# Mutating a minibinder along the edge of an SRPBCC domain

The surface covered by this binder consisted mainly of the target's N-terminal strand, part of a neighboring strand, and one face of a helix alongside them. It offered a mix of backbone, aromatic rings and charged side chains. The target was an SRPBCC domain-containing protein from Pseudomonadota, possibly just one domain of it, and the binder was an 85-residue miniprotein.

Target sequence: MAQFRSIFTIEASPTRVWDVLTDFGRYTEWNPLFQSAEGSLTSSSRVRLTHKPPFGRSIKLRGRIVRLEPERELILRTGSALPGLYRSETGFRLEAAEGVVRLHHHESFGGLAMGIVAGANGIKMQEGCYALNLAIKRRSEDQCWKSWPRARG

Starting binder: MPETKTVTIPAGDSTKTVEFDGHTITVTARDGILRVSVGGMVFMSRPEDFPPGPEGAPVDMPVIKSVAYDPDTDEVTVTLRREED

All structures and effects on binding described here came from computation, and none from experiment. Each trial mutated the working design, meaning the best binder so far, and was compared with it. The starting binder had no reliably predicted position on the target.

## Trial 1: Ile33Tyr/Glu55Tyr/Gly56Trp

With Ile33Tyr/Glu55Tyr/Gly56Trp, predicted affinity fell. The mutations put large aromatic side chains on the binder's fourth strand and in a loop. Such rings can bury a lot of surface, but neither version docked convincingly, so there were no contacts to explain the drop. The starting binder remained the working design.

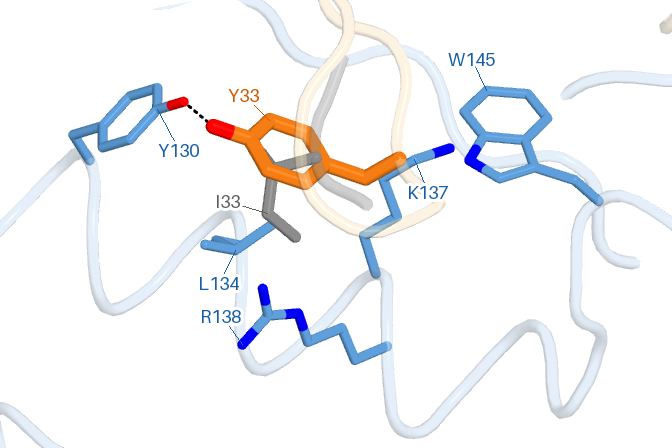
Ile33Tyr near target Tyr130, Leu134 and Lys137, with the old binder laid onto the new pose; in the close-ups, old side chains are gray, new ones orange and target residues blue. Dashes in these pictures mark polar contacts in a single prediction; some don't hold up in repeat predictions, and the text doesn't count them.

## Trial 2: Gly40Asn/Met41Ala/Ser45Ile

Gly40Asn/Met41Ala/Ser45Ile greatly improved the modelled interface and became the working design. The binder now had a defined pose, with its fifth strand along the target's N-terminal strand. Asn40, in the preceding loop, hydrogen-bonded backbone to backbone with target Gln3. On the strand, Ala41 grazed Gln3 and Ile45 grazed target Ile7. Isoleucine favors strands and may have helped the pairing, but no single mutation could be credited.

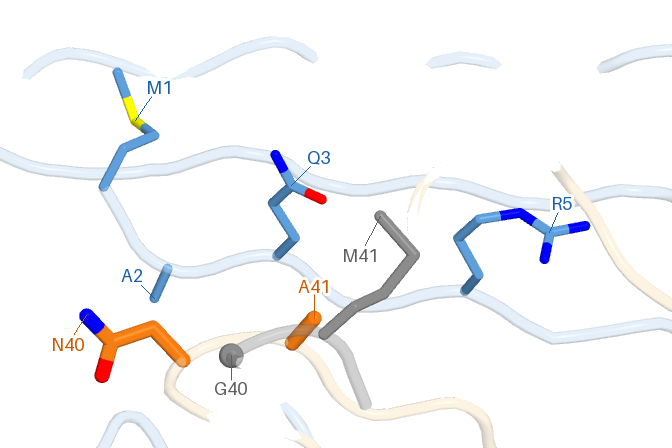
Gly40Asn and Met41Ala with target Met1, Ala2, Gln3 and Arg5.

## Trial 3: Arg35Lys

Arg35Lys was expected to hurt binding and was dropped. At this fourth-strand position, both side chains only brushed Gln126 on the target helix. Elsewhere, binder Phe43 lost its packing on target Ser6 and Ile7, and binder Asp49 lost a hydrogen bond to Thr9. The gains, including a salt bridge from binder Asp60 to target Arg93, apparently did not compensate.

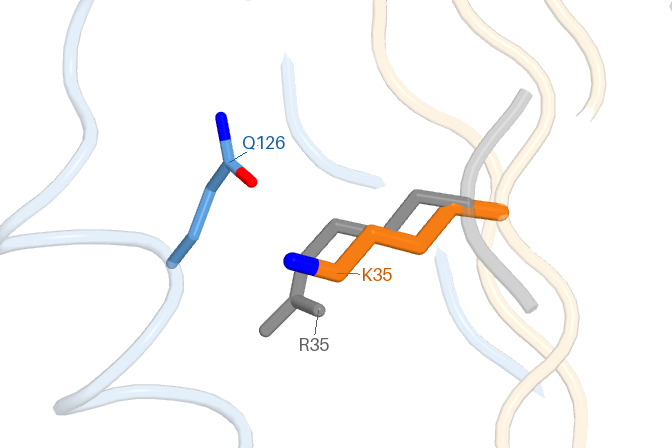
Arg35Lys beside target Gln126.

## Trial 4: Asn40Gln

Predicted affinity fell sharply with Asn40Gln, which was rejected. Asn40 had made a backbone hydrogen bond with target Gln3, whereas the Gln40 variant could not be placed reliably. Glutamine has the same backbone and amide group, so the contact alone did not explain this. Asparagine adopts tight turn conformations more readily, which may have mattered in this loop.

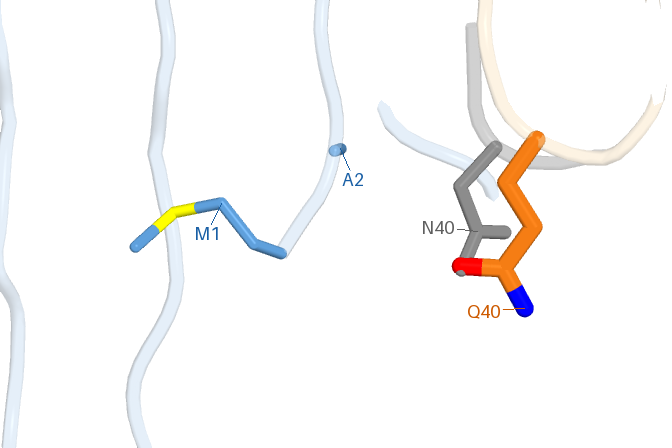
Asn40Gln near target Met1 and Ala2, with the variant laid onto the earlier design's pose.

## Trial 5: Asn40Gln/Asp49Tyr/Pro51Leu

The modelled interface deteriorated badly under Asn40Gln/Asp49Tyr/Pro51Leu, and the working design stayed as it was. In the loop after the fifth strand, Asp49 had packed against target Phe8 and Thr9 and hydrogen-bonded to Thr9, while Pro51 had rested on Ile7 and Arg102. The variant had no dependable pose. Since Asn40Gln had done that by itself, this said little about the other mutations.

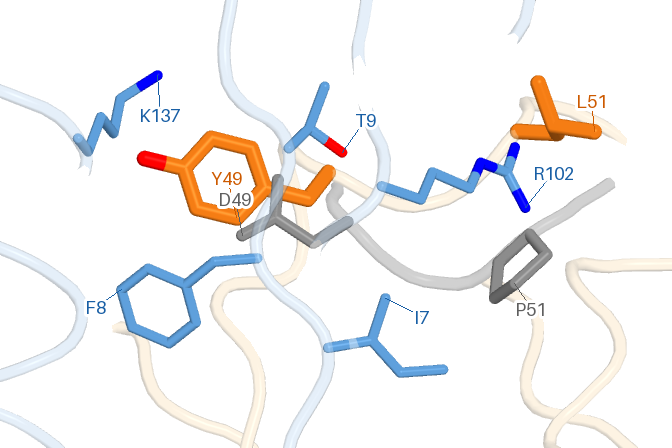
Asp49Tyr and Pro51Leu with target Ile7, Phe8, Thr9, Arg102 and Lys137.

## Trial 6: Met44Lys

Met44Lys caused a large fall in predicted affinity and was discarded. Met44, in the fifth strand, had paired its backbone with target Arg5 and laid its side chain against Phe4 and Tyr130. With lysine, the binder no longer docked convincingly. Lysine is similarly long and flexible, so the likely problem was placing a charge between aromatic rings.

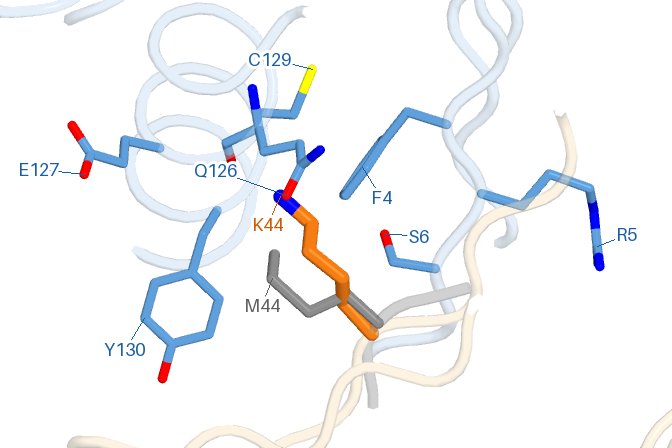
Met44Lys near target Phe4, Arg5, Ser6, Gln126 and Tyr130, with the variant laid onto the earlier design's pose.

## Trial 7: Met44Asp/Ile45Leu

Met44Asp/Ile45Leu was expected to hurt severely and was not kept. No reliable pose remained, so neither Met44's aromatic packing nor Ile45's light touch on target Ile7 had a counterpart. Aspartate is short, charged and a poor strand former, which fitted the idea that position 44 needed a nonpolar residue, although Leu45 may have shared the blame.

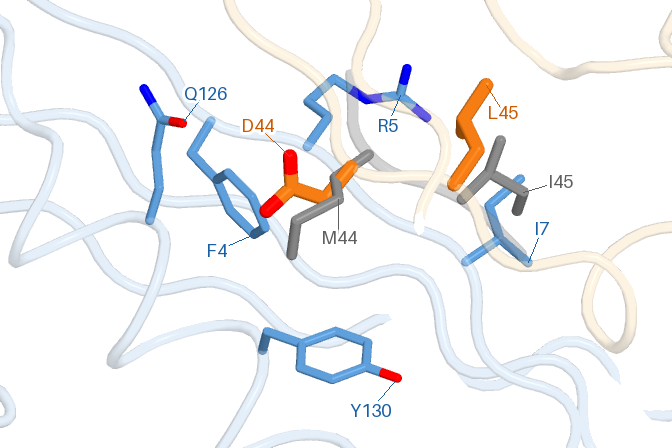
Met44Asp and Ile45Leu near target Phe4, Arg5, Ile7, Gln126 and Tyr130, with the variant laid onto the earlier design's pose.

## Trial 8: Phe43Tyr/Arg46Lys

Phe43Tyr/Arg46Lys lowered predicted affinity and was set aside. Phe43 had stretched across target Arg5, Ser6 and Ile7, but Tyr43 packed only on Arg5. Just past the strand, Arg46 had been near the like-charged target Lys137, whereas Lys46 packed on Phe8. The pose shifted: binder Met44 gained contacts with Ser6 and Ile7, while Pro51 left Ile7 and Arg102. The added hydroxyl may have fitted poorly, but the mutations were not separated.

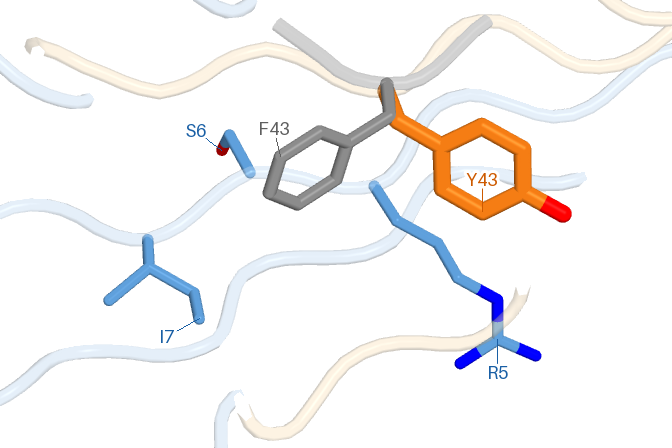
Phe43Tyr with target Arg5, Ser6 and Ile7.

## Trial 9: Val63Leu

Predicted affinity rose with Val63Leu, which was carried forward. Neither side chain at this loop position touched the target consistently. However, binder Met44 gained packing on Ser6 and a backbone hydrogen bond with Ile7, and binder Asp60 gained a backbone hydrogen bond to Arg5, though Pro51 lost contact with Ile7. The larger leucine may have adjusted the binder's own packing and so helped indirectly.

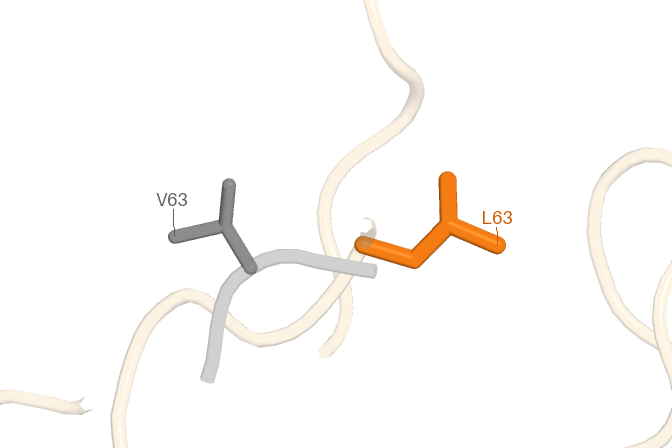
Val63Leu, with the old binder laid onto the new pose and no target residue close enough to draw.

## Trial 10: Ile33Ser/Arg46Lys

Ile33Ser/Arg46Lys made the modelled interface much worse and was rejected. Ile33 had packed on target Tyr130, but the small, polar serine made no lasting contact. Arg46 by now lay against both Phe8 and Tyr130, and lysine kept only Tyr130. Binder Met44 also lost its new contacts with Ser6 and Ile7. Both mutations plausibly left the target's aromatic surface less covered.

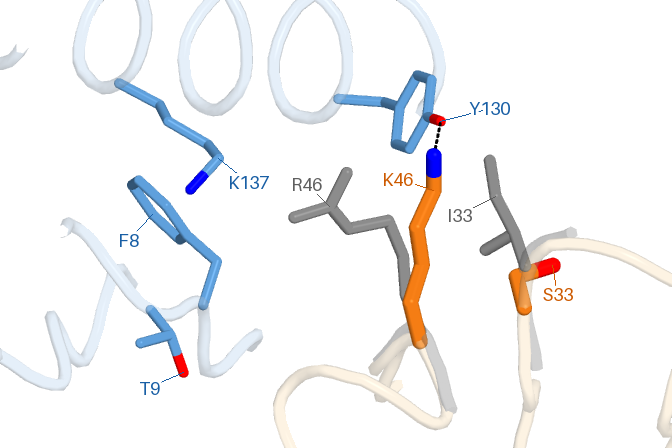
Arg46Lys and Ile33Ser with target Phe8, Thr9, Tyr130 and Lys137.

## Trial 11: Phe43Leu/Asp49Gln/Ala57Tyr

A steep drop in predicted affinity followed Phe43Leu/Asp49Gln/Ala57Tyr, so it was not adopted. The mutations removed the ring lying over target Arg5 to Ile7, replaced the carboxylate at Thr9, and enlarged a loop residue that had just reached Ile7. With no trustworthy pose for the variant, any of these could have been responsible.

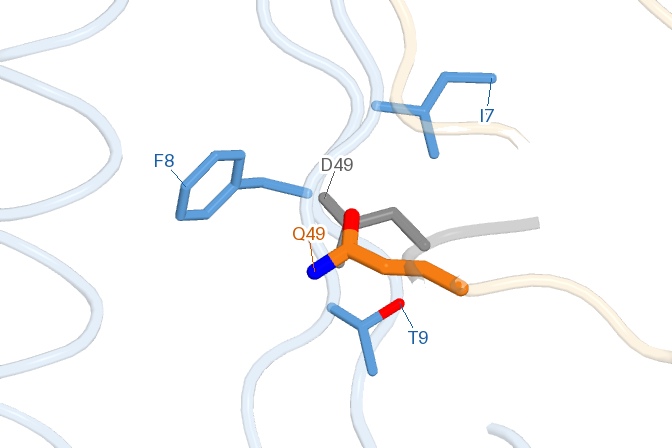
Asp49Gln with target Ile7, Phe8 and Thr9.

## Trial 12: Ala41Ser

Ala41Ser left predicted affinity essentially unchanged, and alanine was retained. Both residues made only glancing contact with target Gln3 from the start of the fifth strand. The position seemed peripheral enough to accept a hydroxyl without benefit or cost.

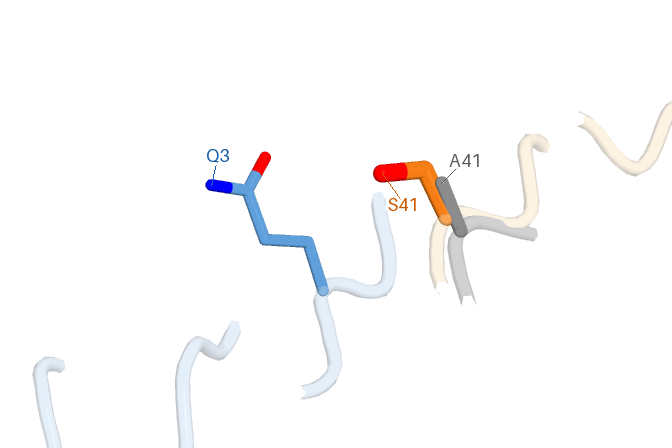
Ala41Ser beside target Gln3.

## Trial 13: Arg46Gln

Arg46Gln was expected to hurt binding greatly and was dropped. Glutamine removed the positive charge near target Lys137 and still packed on Phe8, but it lost Tyr130. Binder Ile45 and Asp60 also lost contacts with Ile7 and Arg5, respectively. Arginine's reach and flat guanidinium group were probably worth more than the repulsion cost, consistent with Lys46 also touching only one ring at a time.

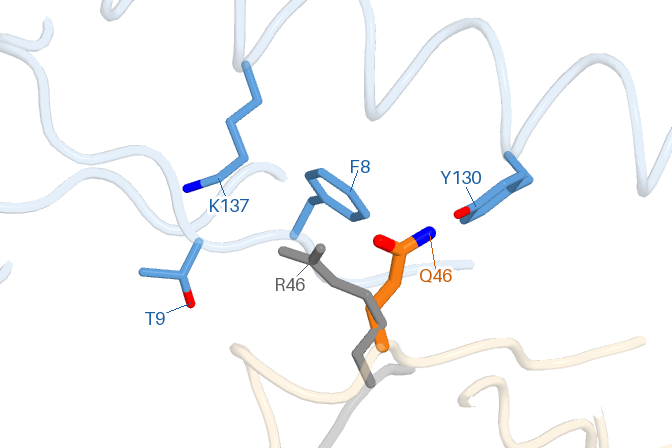
Arg46Gln with target Phe8, Thr9, Tyr130 and Lys137.

## Trial 14: Phe50Ile/Pro58Gln

The modelled interface improved with Phe50Ile/Pro58Gln, and this became the working design. Loop position 50 had no persistent target contact before or after. Gln58 lightly touched target Ile7 and His104, which proline had not, while binder Asp60 lost its packing and salt bridge with Arg5. These contacts did not explain the gain, which may have come from a change in loop shape.

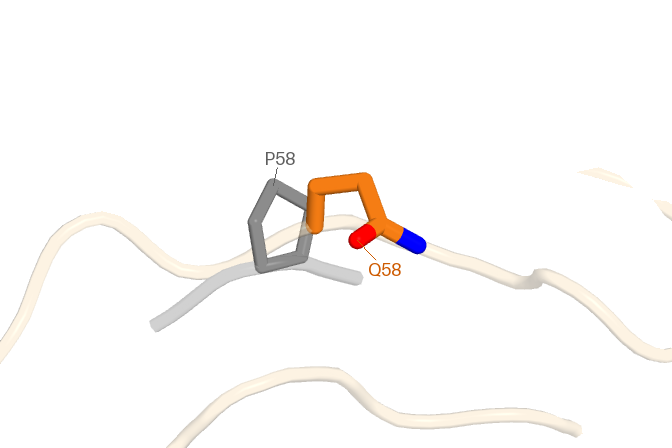
Pro58Gln, with no target residue close enough to draw.

## Trial 15: Val42Asn/Asp49Tyr/Pro51Tyr

Val42Asn/Asp49Tyr/Pro51Tyr sent predicted affinity far down and was discarded. Val42 had paired its backbone with target Gln3 and Arg5 and packed on Phe4, Asp49 had held Thr9, and Pro51 had rested on Arg102. The variant found no convincing pose. Asparagine suits strands less well than valine, and the tyrosines may have crowded the loop, but these effects could not be told apart.

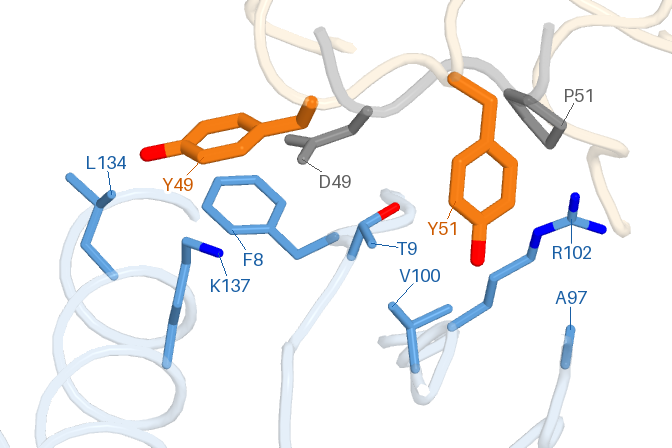
Asp49Tyr and Pro51Tyr with target Phe8, Thr9, Arg102, Leu134 and Lys137.

## Trial 16: Asn40Asp/Val42Ile/Pro51Gly

Under Asn40Asp/Val42Ile/Pro51Gly the modelled interface deteriorated, so the working design stood. Ile42 preserved valine's contacts. Asp40 kept the backbone bond with target Gln3 but lost Asn40's packing on Ala2, and Gly51 hardly reached Arg102. Lost packing and a more flexible loop were plausible causes. Unlike Gln40, the asparagine-sized Asp40 was compatible with a defined pose.

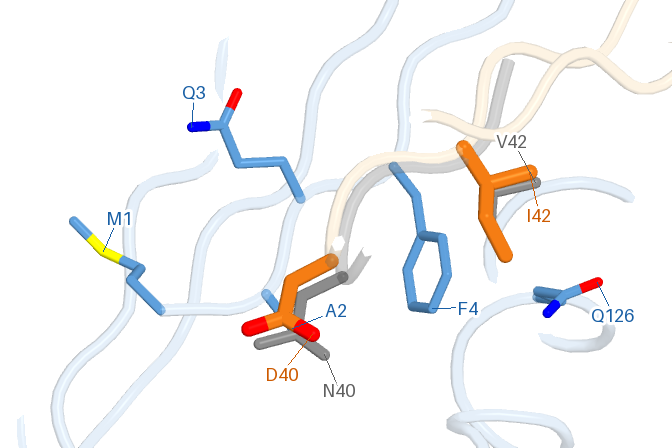
Val42Ile and Asn40Asp with target Met1, Ala2, Gln3, Phe4 and Gln126.

## Trial 17: Asp60Glu

Asp60Glu made no real difference to predicted affinity and was not carried forward. The longer loop side chain formed salt bridges with target Arg5 and Arg93, and the backbone hydrogen bond to Arg5 persisted. Surface salt bridges often repay little more than the cost of shedding water and fixing flexible side chains, which may have been the case here.

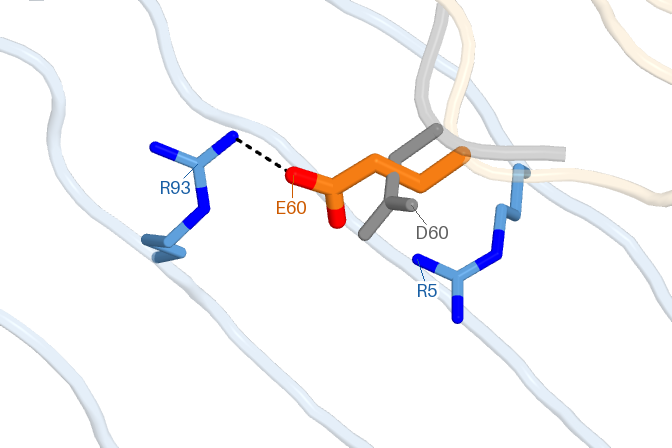
Asp60Glu with target Arg5 and Arg93.

## Trial 18: Asp49Glu

Predicted affinity dropped heavily with Asp49Glu, which was rejected. Glutamate still packed on target Phe8 and Thr9 and hydrogen-bonded to Thr9, but the bond from its own backbone was gone. Binder Met44 lost its packing on Ser6, and Ile45 its packing on Ile7. With the charge unchanged, the extra length had probably eased the binder away from the target strand.

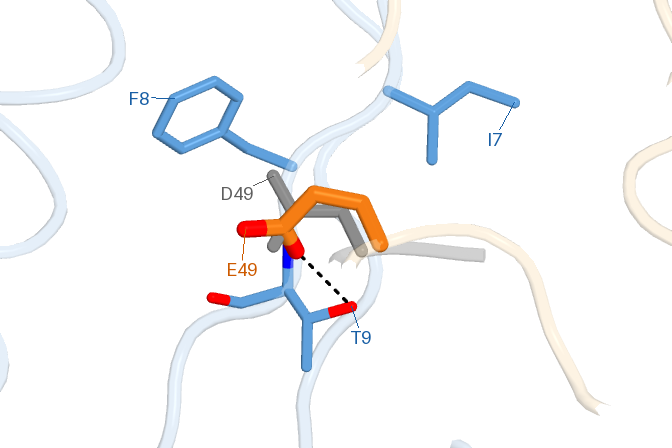
Asp49Glu with target Ile7, Phe8 and Thr9.

## Trial 19: Asp49Ser/Pro51Gly

Asp49Ser/Pro51Gly was expected to hurt considerably and was not kept. Ser49 retained the packing and a hydrogen bond to target Thr9's backbone, but lost the bond from its own backbone, as Glu49 had. Gly51 only skimmed Arg102, and binder Arg35 lost a hydrogen bond to Gln126. Pro51Gly had appeared in a milder loss in trial 16, which pointed toward Ser49 without isolating it.

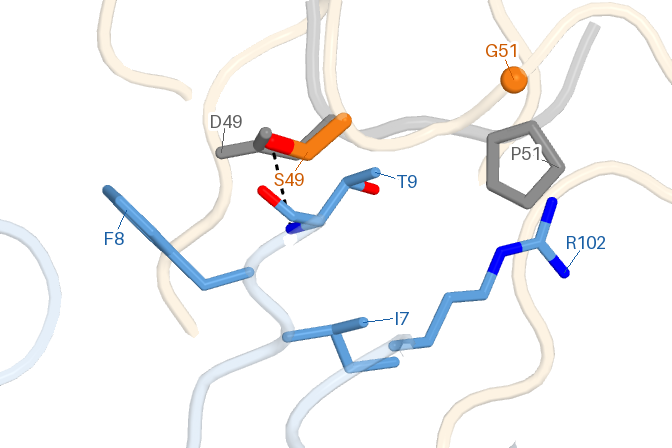
Asp49Ser and Pro51Gly with target Ile7, Phe8, Thr9 and Arg102.

## The final design

The best design came from trial 14 and carried Gly40Asn/Met41Ala/Ser45Ile/Phe50Ile/Pro58Gln/Val63Leu. Its interface was confidently modelled, and its predicted affinity was far above that of the start.

Final binder: MPETKTVTIPAGDSTKTVEFDGHTITVTARDGILRVSVGNAVFMIRPEDIPPGPEGAQVDMPLIKSVAYDPDTDEVTVTLRREED

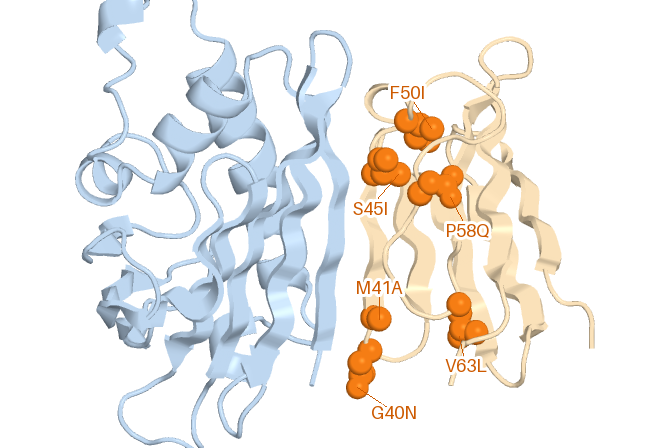
The whole final complex, with the target pale blue, the binder pale orange and side chains that differ from the start as orange spheres.

## What this target wants from a binder

The predictions favored a binder strand paired with the target's N-terminal strand, with the backbones of binder Asn40, Val42 and Met44 bonded to target Gln3, Arg5 and Ile7. Along it, they favored asparagine in the loop at 40 and nonpolar side chains from 42 to 45: valine against target Phe4, phenylalanine across Arg5 to Ile7, methionine toward the helix and isoleucine on Ile7. Of these, Asn40 and Met44 were supported by single mutations.

Beyond the strand, the models preferred a long arginine at 46 spanning target Phe8 and Tyr130, despite nearby Lys137, and a short aspartate at 49 holding Thr9. Arg35 at target Gln126 did better than lysine, and Leu63 helped without steady target contact. Nonpolar Ile33 on Tyr130 and rigid Pro51 on Arg102 also looked useful, though they were changed only in combinations.

The predictions argued against charge at 44, a shorter side chain at 46, and even one extra methylene at 40 or 49. Serine at 41 and added salt bridges at 60 were tolerated but brought no computed gain. Overall, they favored side chains of the right length and shape to keep the two strands closely paired.